# A nanobody against a bacterial DUF4177 domain

This site on a bacterial DUF4177 domain-containing protein posed a mixed chemical problem. Leucine, isoleucine and phenylalanine side chains from helices and strands lay among glutamines, an asparagine and charged groups. A binder had to cover the greasy surface without stranding its polar neighbors.

Target sequence: MDYQTKTVHLSQKFEDIQNNDRELTAVLNAFASKGYRLDKIVPDERFVSDRDAKKVFVMIFKRETEGPA

Starting nanobody: DVQLVESGGGLVQPGGSLRLSCAASESIAGILLLAWYRQGPGEQRELVAVIYVFGWALYADSVKGRFTISRDNAKNMVYLLMSNLRPEDTAVYYCNRPFSGPWGQGTQVTVSS

Modelled complex:
Amino acid sequence: MDYQTKTVHLSQKFEDIQNNDRELTAVLNAFASKGYRLDKIVPDERFVSDRDAKKVFVMIFKRETEGPA
Amino acid sequence: DVQLVESGGGLVQPGGSLRLSCAASESIAGILLLAWYRQGPGEQRELVAVIYVFGWALYADSVKGRFTISRDNAKNMVYLLMSNLRPEDTAVYYCNRPFSGPWGQGTQVTVSS
Repeated sequence: MDYQTKTVHLSQKFEDIQNNDRELTAVLNAFASKGYRLDKIVPDERFVSDRDAKKVFVMIFKRETEGPA
Repeated sequence: DVQLVESGGGLVQPGGSLRLSCAASESIAGILLLAWYRQGPGEQRELVAVIYVFGWALYADSVKGRFTISRDNAKNMVYLLMSNLRPEDTAVYYCNRPFSGPWGQGTQVTVSS
């Protein structure tokens, strides 16, 4: 099992939901092209950006390896 | 395509509470974003609340602190818990994937004395 992570900054502003969707979709597609699937998304509470109204998440991707190859 | 059917609307007095339900025809566990919209008399349909598959929710300013969106992926359900209801909340409420159609029939919520 092979894991990779990607940190994303998503707006908490209601008017930015479409931009959030586009950013998430782009990341999902980029990892899918490499054979990864999303395992989970967790908040990163160490980085809080109240000034920009953004919330930080860590996306965790996994890919089945072809055995011990 | 997933079909979403709204229910739980009714007549409620100002200050009251109501829980709307949205039943999905297929698993919602893979749907990144689900939403509640509403359309008042003579108004355009507006986005009220959204919830991400990982549980993060965002709300329109007009309902913050009064409405709570939730999803139960195991039961293929989306909910909108509405509290401290006001006459301005009177509308047909719709559940859908954001920026997607088609729309269901919706469920009517009427807040009146």

All structures and changes in binding were computed rather than measured. Numbering runs sequentially along each chain, not by an antibody scheme. Each round made substitutions in the current lead, the best nanobody up to that point.

## CDR2 across the strands and helix

Round 1 made W56I in CDR2, where the binder's Trp56 lay against the target's Leu10, Gln12, Lys55 and Phe57. Predicted affinity fell, and the substitution was dropped. No reliable pose emerged, but a short, branched isoleucine probably could not cover what the broad indole had.

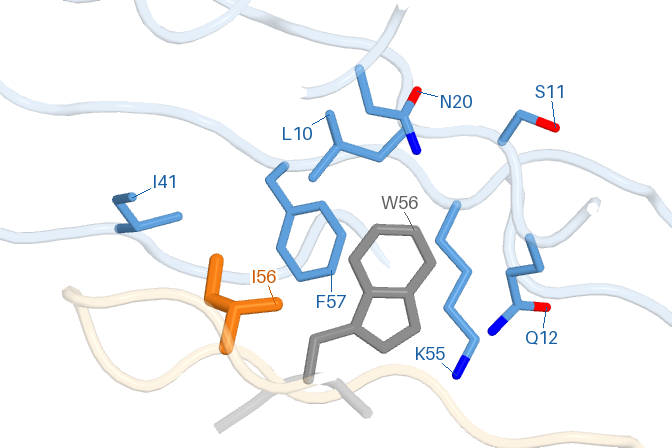
W56I near target Leu10, Gln12, Lys55 and Phe57, with the old side chain gray, the new one orange and target residues blue. These views use one predicted model apiece and draw its polar contacts as dashes; some don't hold up in repeat predictions, and the text doesn't count them.

Round 2 combined Y52F and L58P. The binder's Tyr52 hydrogen-bonded to target Asn20 and touched Leu24, while its Leu58 met target Gln12, Phe14 and Ile17. The pair yielded a binder predicted to grip far less firmly, and was discarded. Its placement was uncertain. Losing the tyrosine hydroxyl or constraining the backbone with proline could each have been responsible.

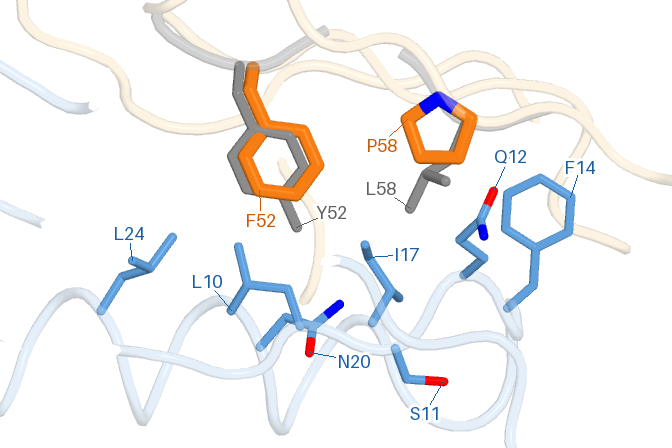
Y52F and L58P beside target Gln12, Phe14, Ile17, Asn20 and Leu24.

Round 3 tried F54M, replacing a ring that rested on the target's Ile41 and Phe57. The computed verdict was an improved binder, which became the current lead. Met54 kept those partners, while binder Leu32, Leu33 and Tyr52 gained packing against target Leu28, Asp21 and Asn20, respectively. A flexible chain may have let the neighboring loops settle closer to the helix.

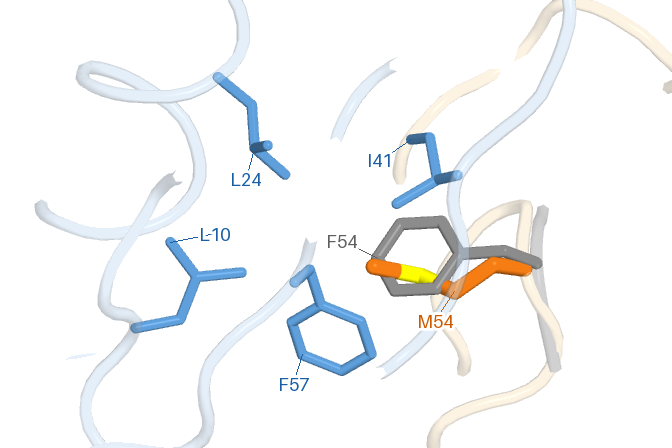
F54M among target Leu10, Leu24, Ile41 and Phe57.

## CDR1 and CDR2 along the helix

Round 4 paired L32A with L58V. The binder's Leu32 touched target Leu28, and its Leu58 touched Gln12 and Phe14. Relative to the current lead, the pair strengthened the predicted association, and both were kept. Ala32 sat against target Leu24, Val58 retained only Phe14, and binder Tyr52 reached target Leu10. Smaller side chains may have allowed closer seating, though neither substitution could be credited alone.

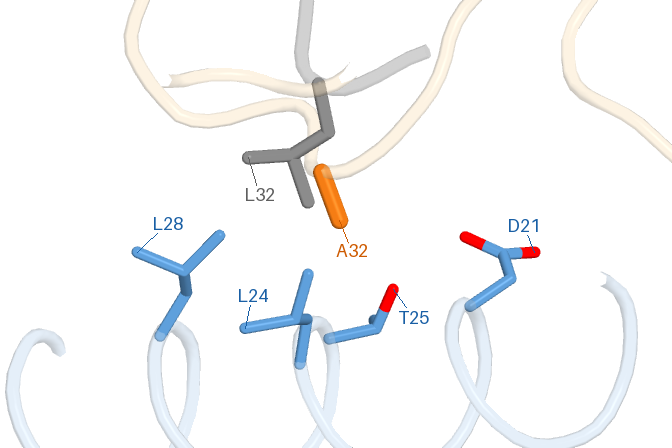
L32A facing target Asp21, Leu24, Thr25 and Leu28.

Round 5 introduced I31L and Y52P. The binder's Ile31 only grazed target Leu28, whereas its Tyr52 contacted Leu10, Asn20 and Leu24 and held the Asn20 hydrogen bond. Modelled affinity dropped sharply, and the current lead stood. There was no trustworthy pose. Proline was the likelier cause, since it removed both ring and hydroxyl from a well-connected position.

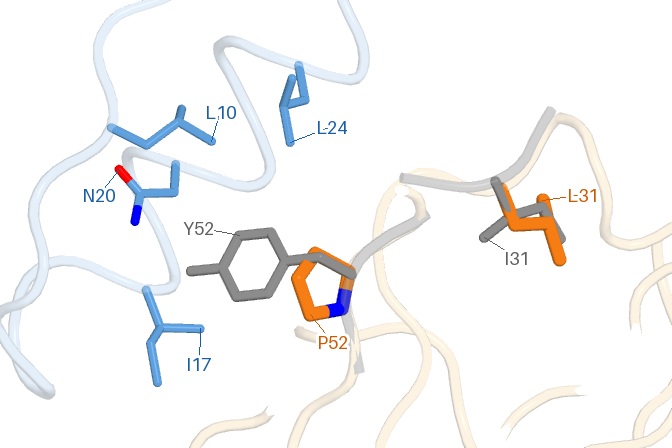
Y52P and I31L, laid onto the earlier design's pose, with target Leu10, Ile17, Asn20 and Leu24.

Round 6 made I31V and L33Y in CDR1, where Ile31 skimmed the target's Leu28 and Leu33 leaned on its Asp21. This binder was expected to hold much less firmly and was set aside. It could not be placed with confidence. A bulky tyrosine might have crowded the helix, but the valine's share was unknown.

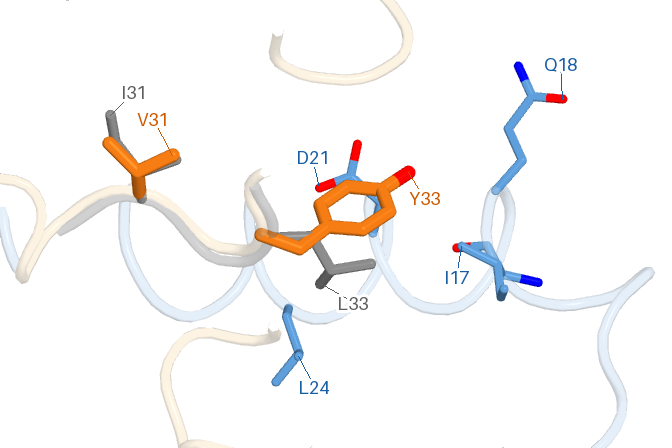
L33Y and I31V, overlaid on the earlier design's pose, with target Ile17, Gln18, Asp21 and Leu24.

## From Phe14 to the strand patch

Round 7 tested Y59M at a binder position that just brushed target Phe14. The prediction was an equivalent binder, so the current lead stayed. Met59 was equally marginal, suggesting that this side chain contributed little.

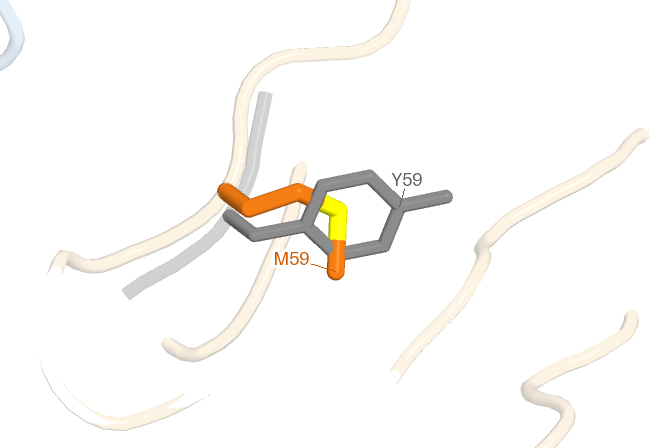
Y59M, with no target residue close enough to draw.

Round 8 combined M54F and F99Y. The binder's Met54 lay on target Ile41 and Phe57, and Phe99 in CDR3 on target Ile17 and Gln18. Together they greatly weakened the computed association and were rejected. Phe54 added target Leu10, Tyr99 lost Ile17, and binder Pro98 met target Asp21. Round 3 pointed to the restored ring at 54 as a liability, despite its wider contact.

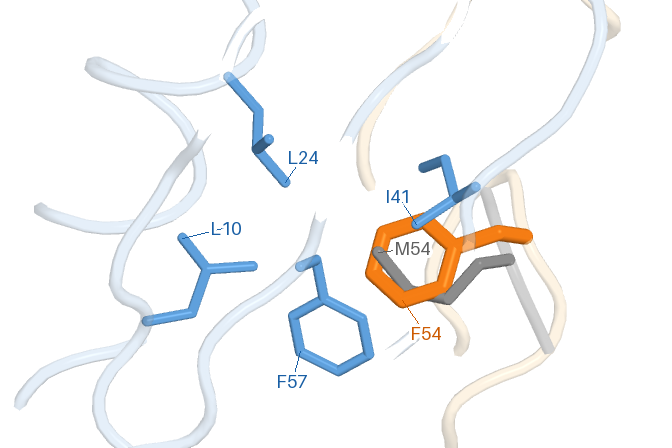
M54F among target Leu10, Leu24, Ile41 and Phe57.

Round 9 made A32L and W56L. The binder's Ala32 touched target Leu24, and its Trp56 spanned Leu10, Gln12, Lys55 and Phe57. Predicted affinity fell steeply, and neither was retained. Leu56 kept the tryptophan's partners, but Leu32 found no stable contact. Binder Tyr52 lost target Leu10, while Val58 gained target Gln12. Leucine may have covered the indole's patch less fully, or added bulk at 32 may have shifted the fit.

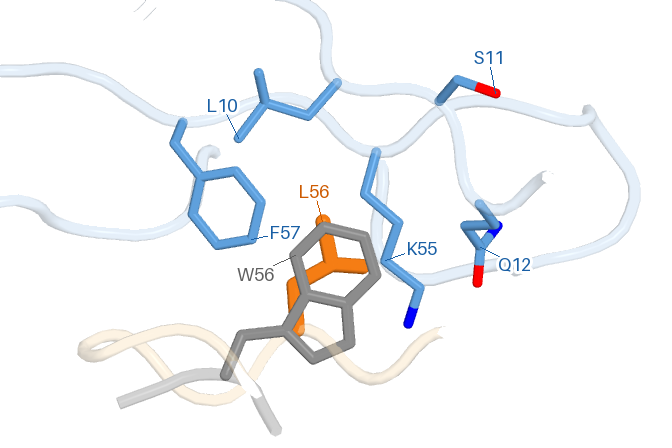
W56L against target Leu10, Gln12, Lys55 and Phe57.

Round 10 paired V50L, at a valine resting on target Ile17, with W56H, at the same broadly engaged tryptophan. The result had a far looser predicted grip and was dropped. Leu50 kept Ile17, while His56 hydrogen-bonded to target Gln12 but left Leu10, Lys55 and Phe57. Binder Met54 picked up target Leu10 and Leu24, and Phe99 picked up Asp21. These gains apparently could not offset the lost indole packing, although Leu50 may also have hurt.

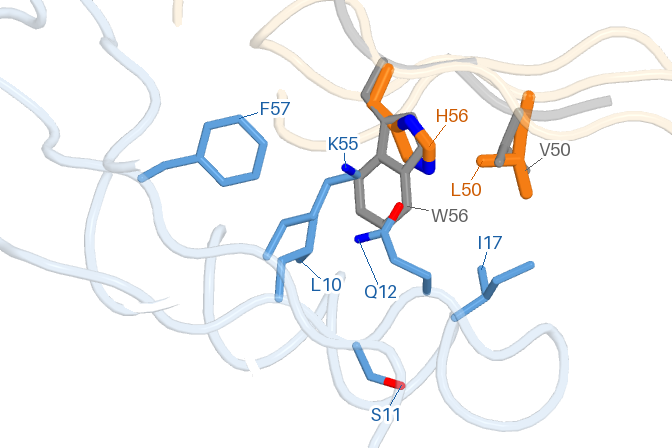
W56H and V50L with target Leu10, Gln12, Ile17, Lys55 and Phe57.

## The Gln12 loop and the adjoining helix

Round 11 brought V58Q together with Y59M. The binder's Val58 rested on target Phe14, which its Tyr59 scarcely reached. The modelled verdict was a better binder, and both entered the current lead. Gln58 hydrogen-bonded to the target's Gln12 backbone and lay against Phe14 and Ile17, while binder Ala32 gained target Thr25. Met59 remained peripheral and had been neutral alone, so glutamine probably drove the gain, offering both nonpolar methylenes and a polar tip.

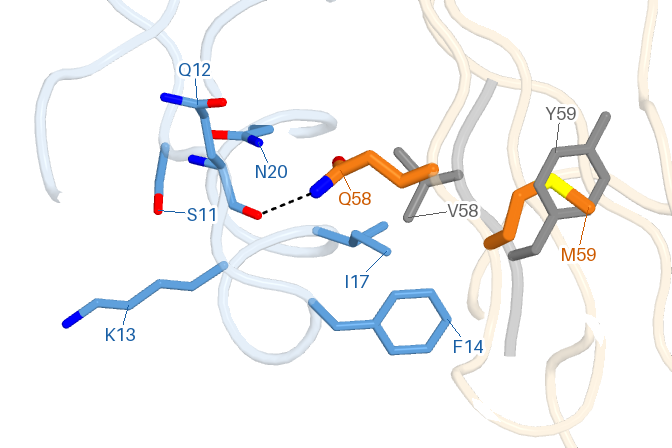
V58Q and Y59M near target Gln12, Lys13, Phe14 and Ile17.

Round 12 tried A32V and V50L. The binder's Ala32 met target Leu24 and Thr25, and its Val50 met Ile17. The computed association became much weaker, and the current lead was unchanged. Val32 lost Thr25 and Leu50 added target Phe14. Binder Gln58 lost target Ile17, and Tyr52 traded Leu10 for Leu24. Extra bulk at either position could have displaced these neighbors.

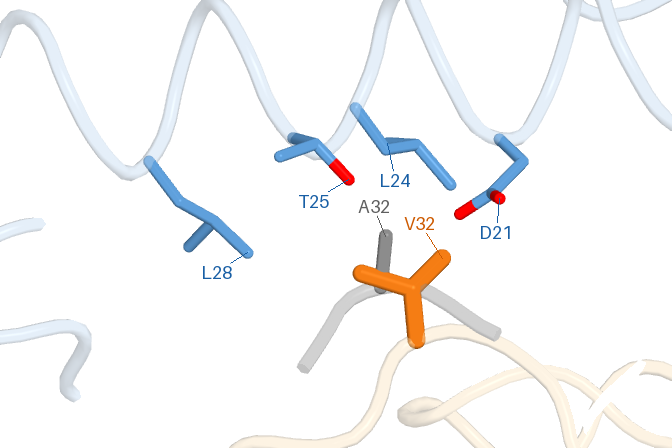
A32V facing target Asp21, Leu24, Thr25 and Leu28.

## The CDR1 and CDR3 margins

Round 13 combined G30S and F99Y. The binder's Gly30 was barely within reach of target Leu28, and its Phe99 covered Ile17 and Gln18. Predicted affinity hardly moved, and neither was adopted. Ser30 stayed marginal and Tyr99 kept only Gln18. Binder Pro98 gained target Asp21 and Tyr52 gained Leu24, perhaps compensating. This tolerance of Tyr99 cast more suspicion on Phe54 in round 8.

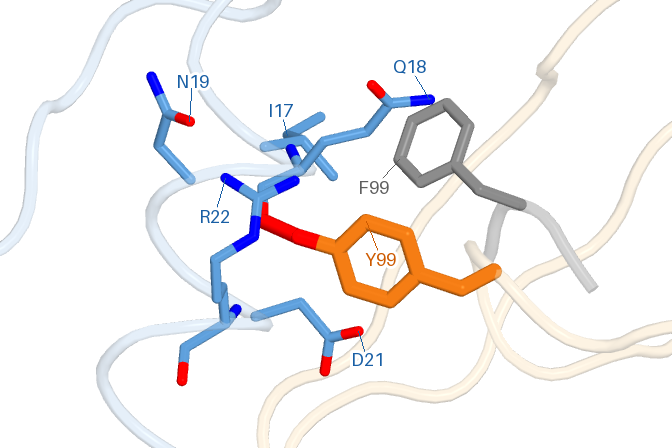
F99Y beside target Ile17, Gln18, Asp21 and Arg22.

Round 14 joined V53L, at a CDR2 valine touching target Leu38, with F99Y, again at the ring over Ile17 and Gln18. The variant was expected to grip about as firmly and was not kept. Leu53 moved to target Ile41, and Tyr99 again gave up Ile17. Binder Pro98 reached target Ile17 and Asp21, Tyr52 gained Leu24, and Ala32 lost Thr25. The exchanges seemed to balance.

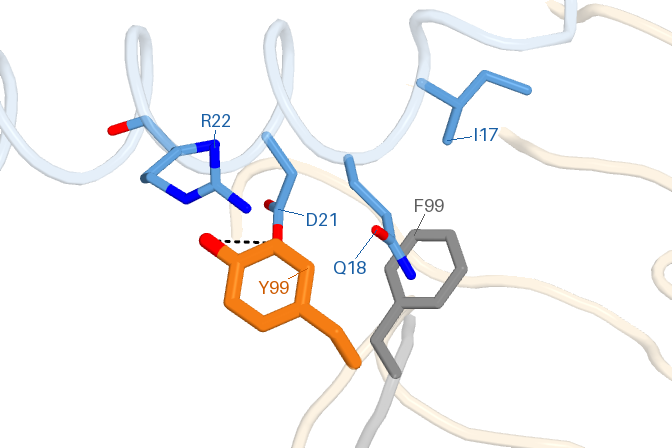
F99Y with target Ile17, Gln18, Asp21 and Arg22.

Round 15 tested G30S alone, at the glycine skirting target Leu28. The computed verdict was a comparable binder, leaving the current lead in place. Ser30 barely reached Leu28 either, so its hydroxyl probably had little to engage.

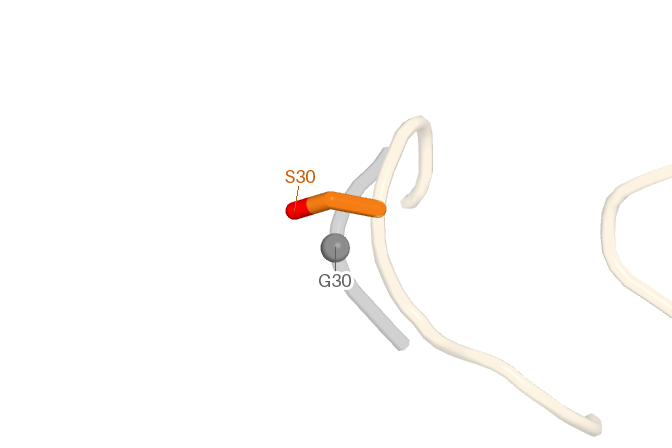
G30S, with no target residue near enough to show.

Round 16 coupled G30S, at that same fringe, with S100N, at a CDR3 serine lacking any lasting target contact. The pair left the predicted association essentially unaltered and was not carried forward. Ser30 remained at the edge and Asn100 found no steady partner, consistent with both lying outside the main interface.

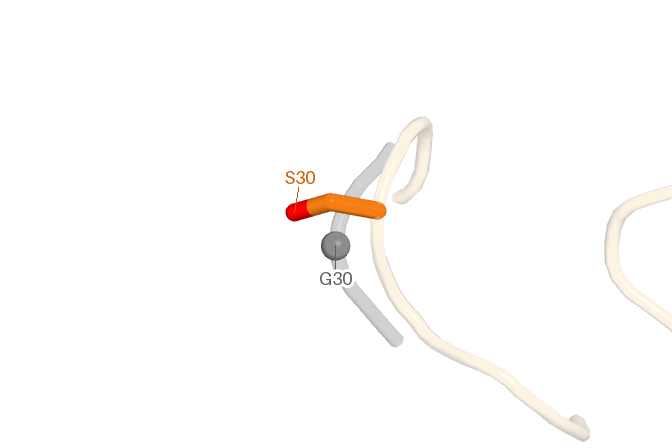
G30S, shown without target residues because none lay close enough.

## What this target wants

The best design came from round 11 and carried L32A, F54M, L58Q and Y59M. It was predicted to bind far better than the start, though its modelled interface was only moderately confident.

Final nanobody: DVQLVESGGGLVQPGGSLRLSCAASESIAGIALLAWYRQGPGEQRELVAVIYVMGWAQMADSVKGRFTISRDNAKNMVYLLMSNLRPEDTAVYYCNRPFSGPWGQGTQVTVSS

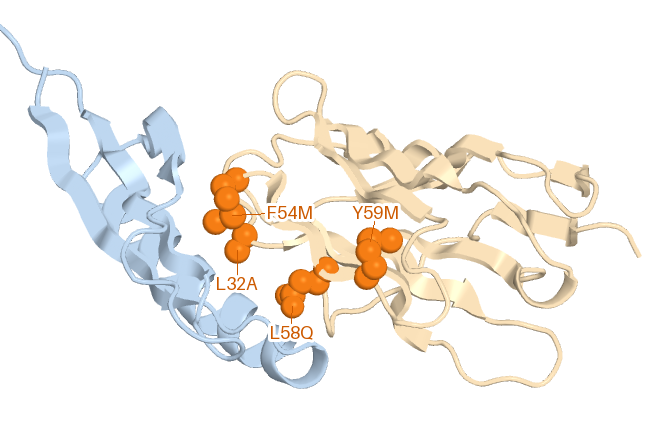
The final complex, with the target pale blue, the binder pale orange and side chains differing from the start as orange spheres.

The predictions favored an interface built on CDR2. They preferred the binder's broad Trp56 over target Leu10, Gln12, Lys55 and Phe57, and flexible Met54 on Ile41 and Phe57. They also appeared to favor Tyr52 bonded to target Asn20, and Gln58 reaching the Gln12 backbone across Phe14 and Ile17.

Against the helix, the favored designs had compact binder residues, with Ala32 on target Leu24 and Thr25 and Val50 on Ile17, although neither was varied alone. Binder Leu47 and Ala60, never varied, flanked target Phe14. Either phenylalanine or tyrosine seemed acceptable at binder position 99, and the substitutions tried at 30, 53, 59 and 100 made little apparent difference.

The predictions argued against shrinking Trp56 or restoring Phe54. On the weaker evidence of paired substitutions, they also disfavored changing Tyr52, placing proline at 58, and adding bulk at 32, 33 or 50. Additional contacts did not by themselves signal stronger predicted binding.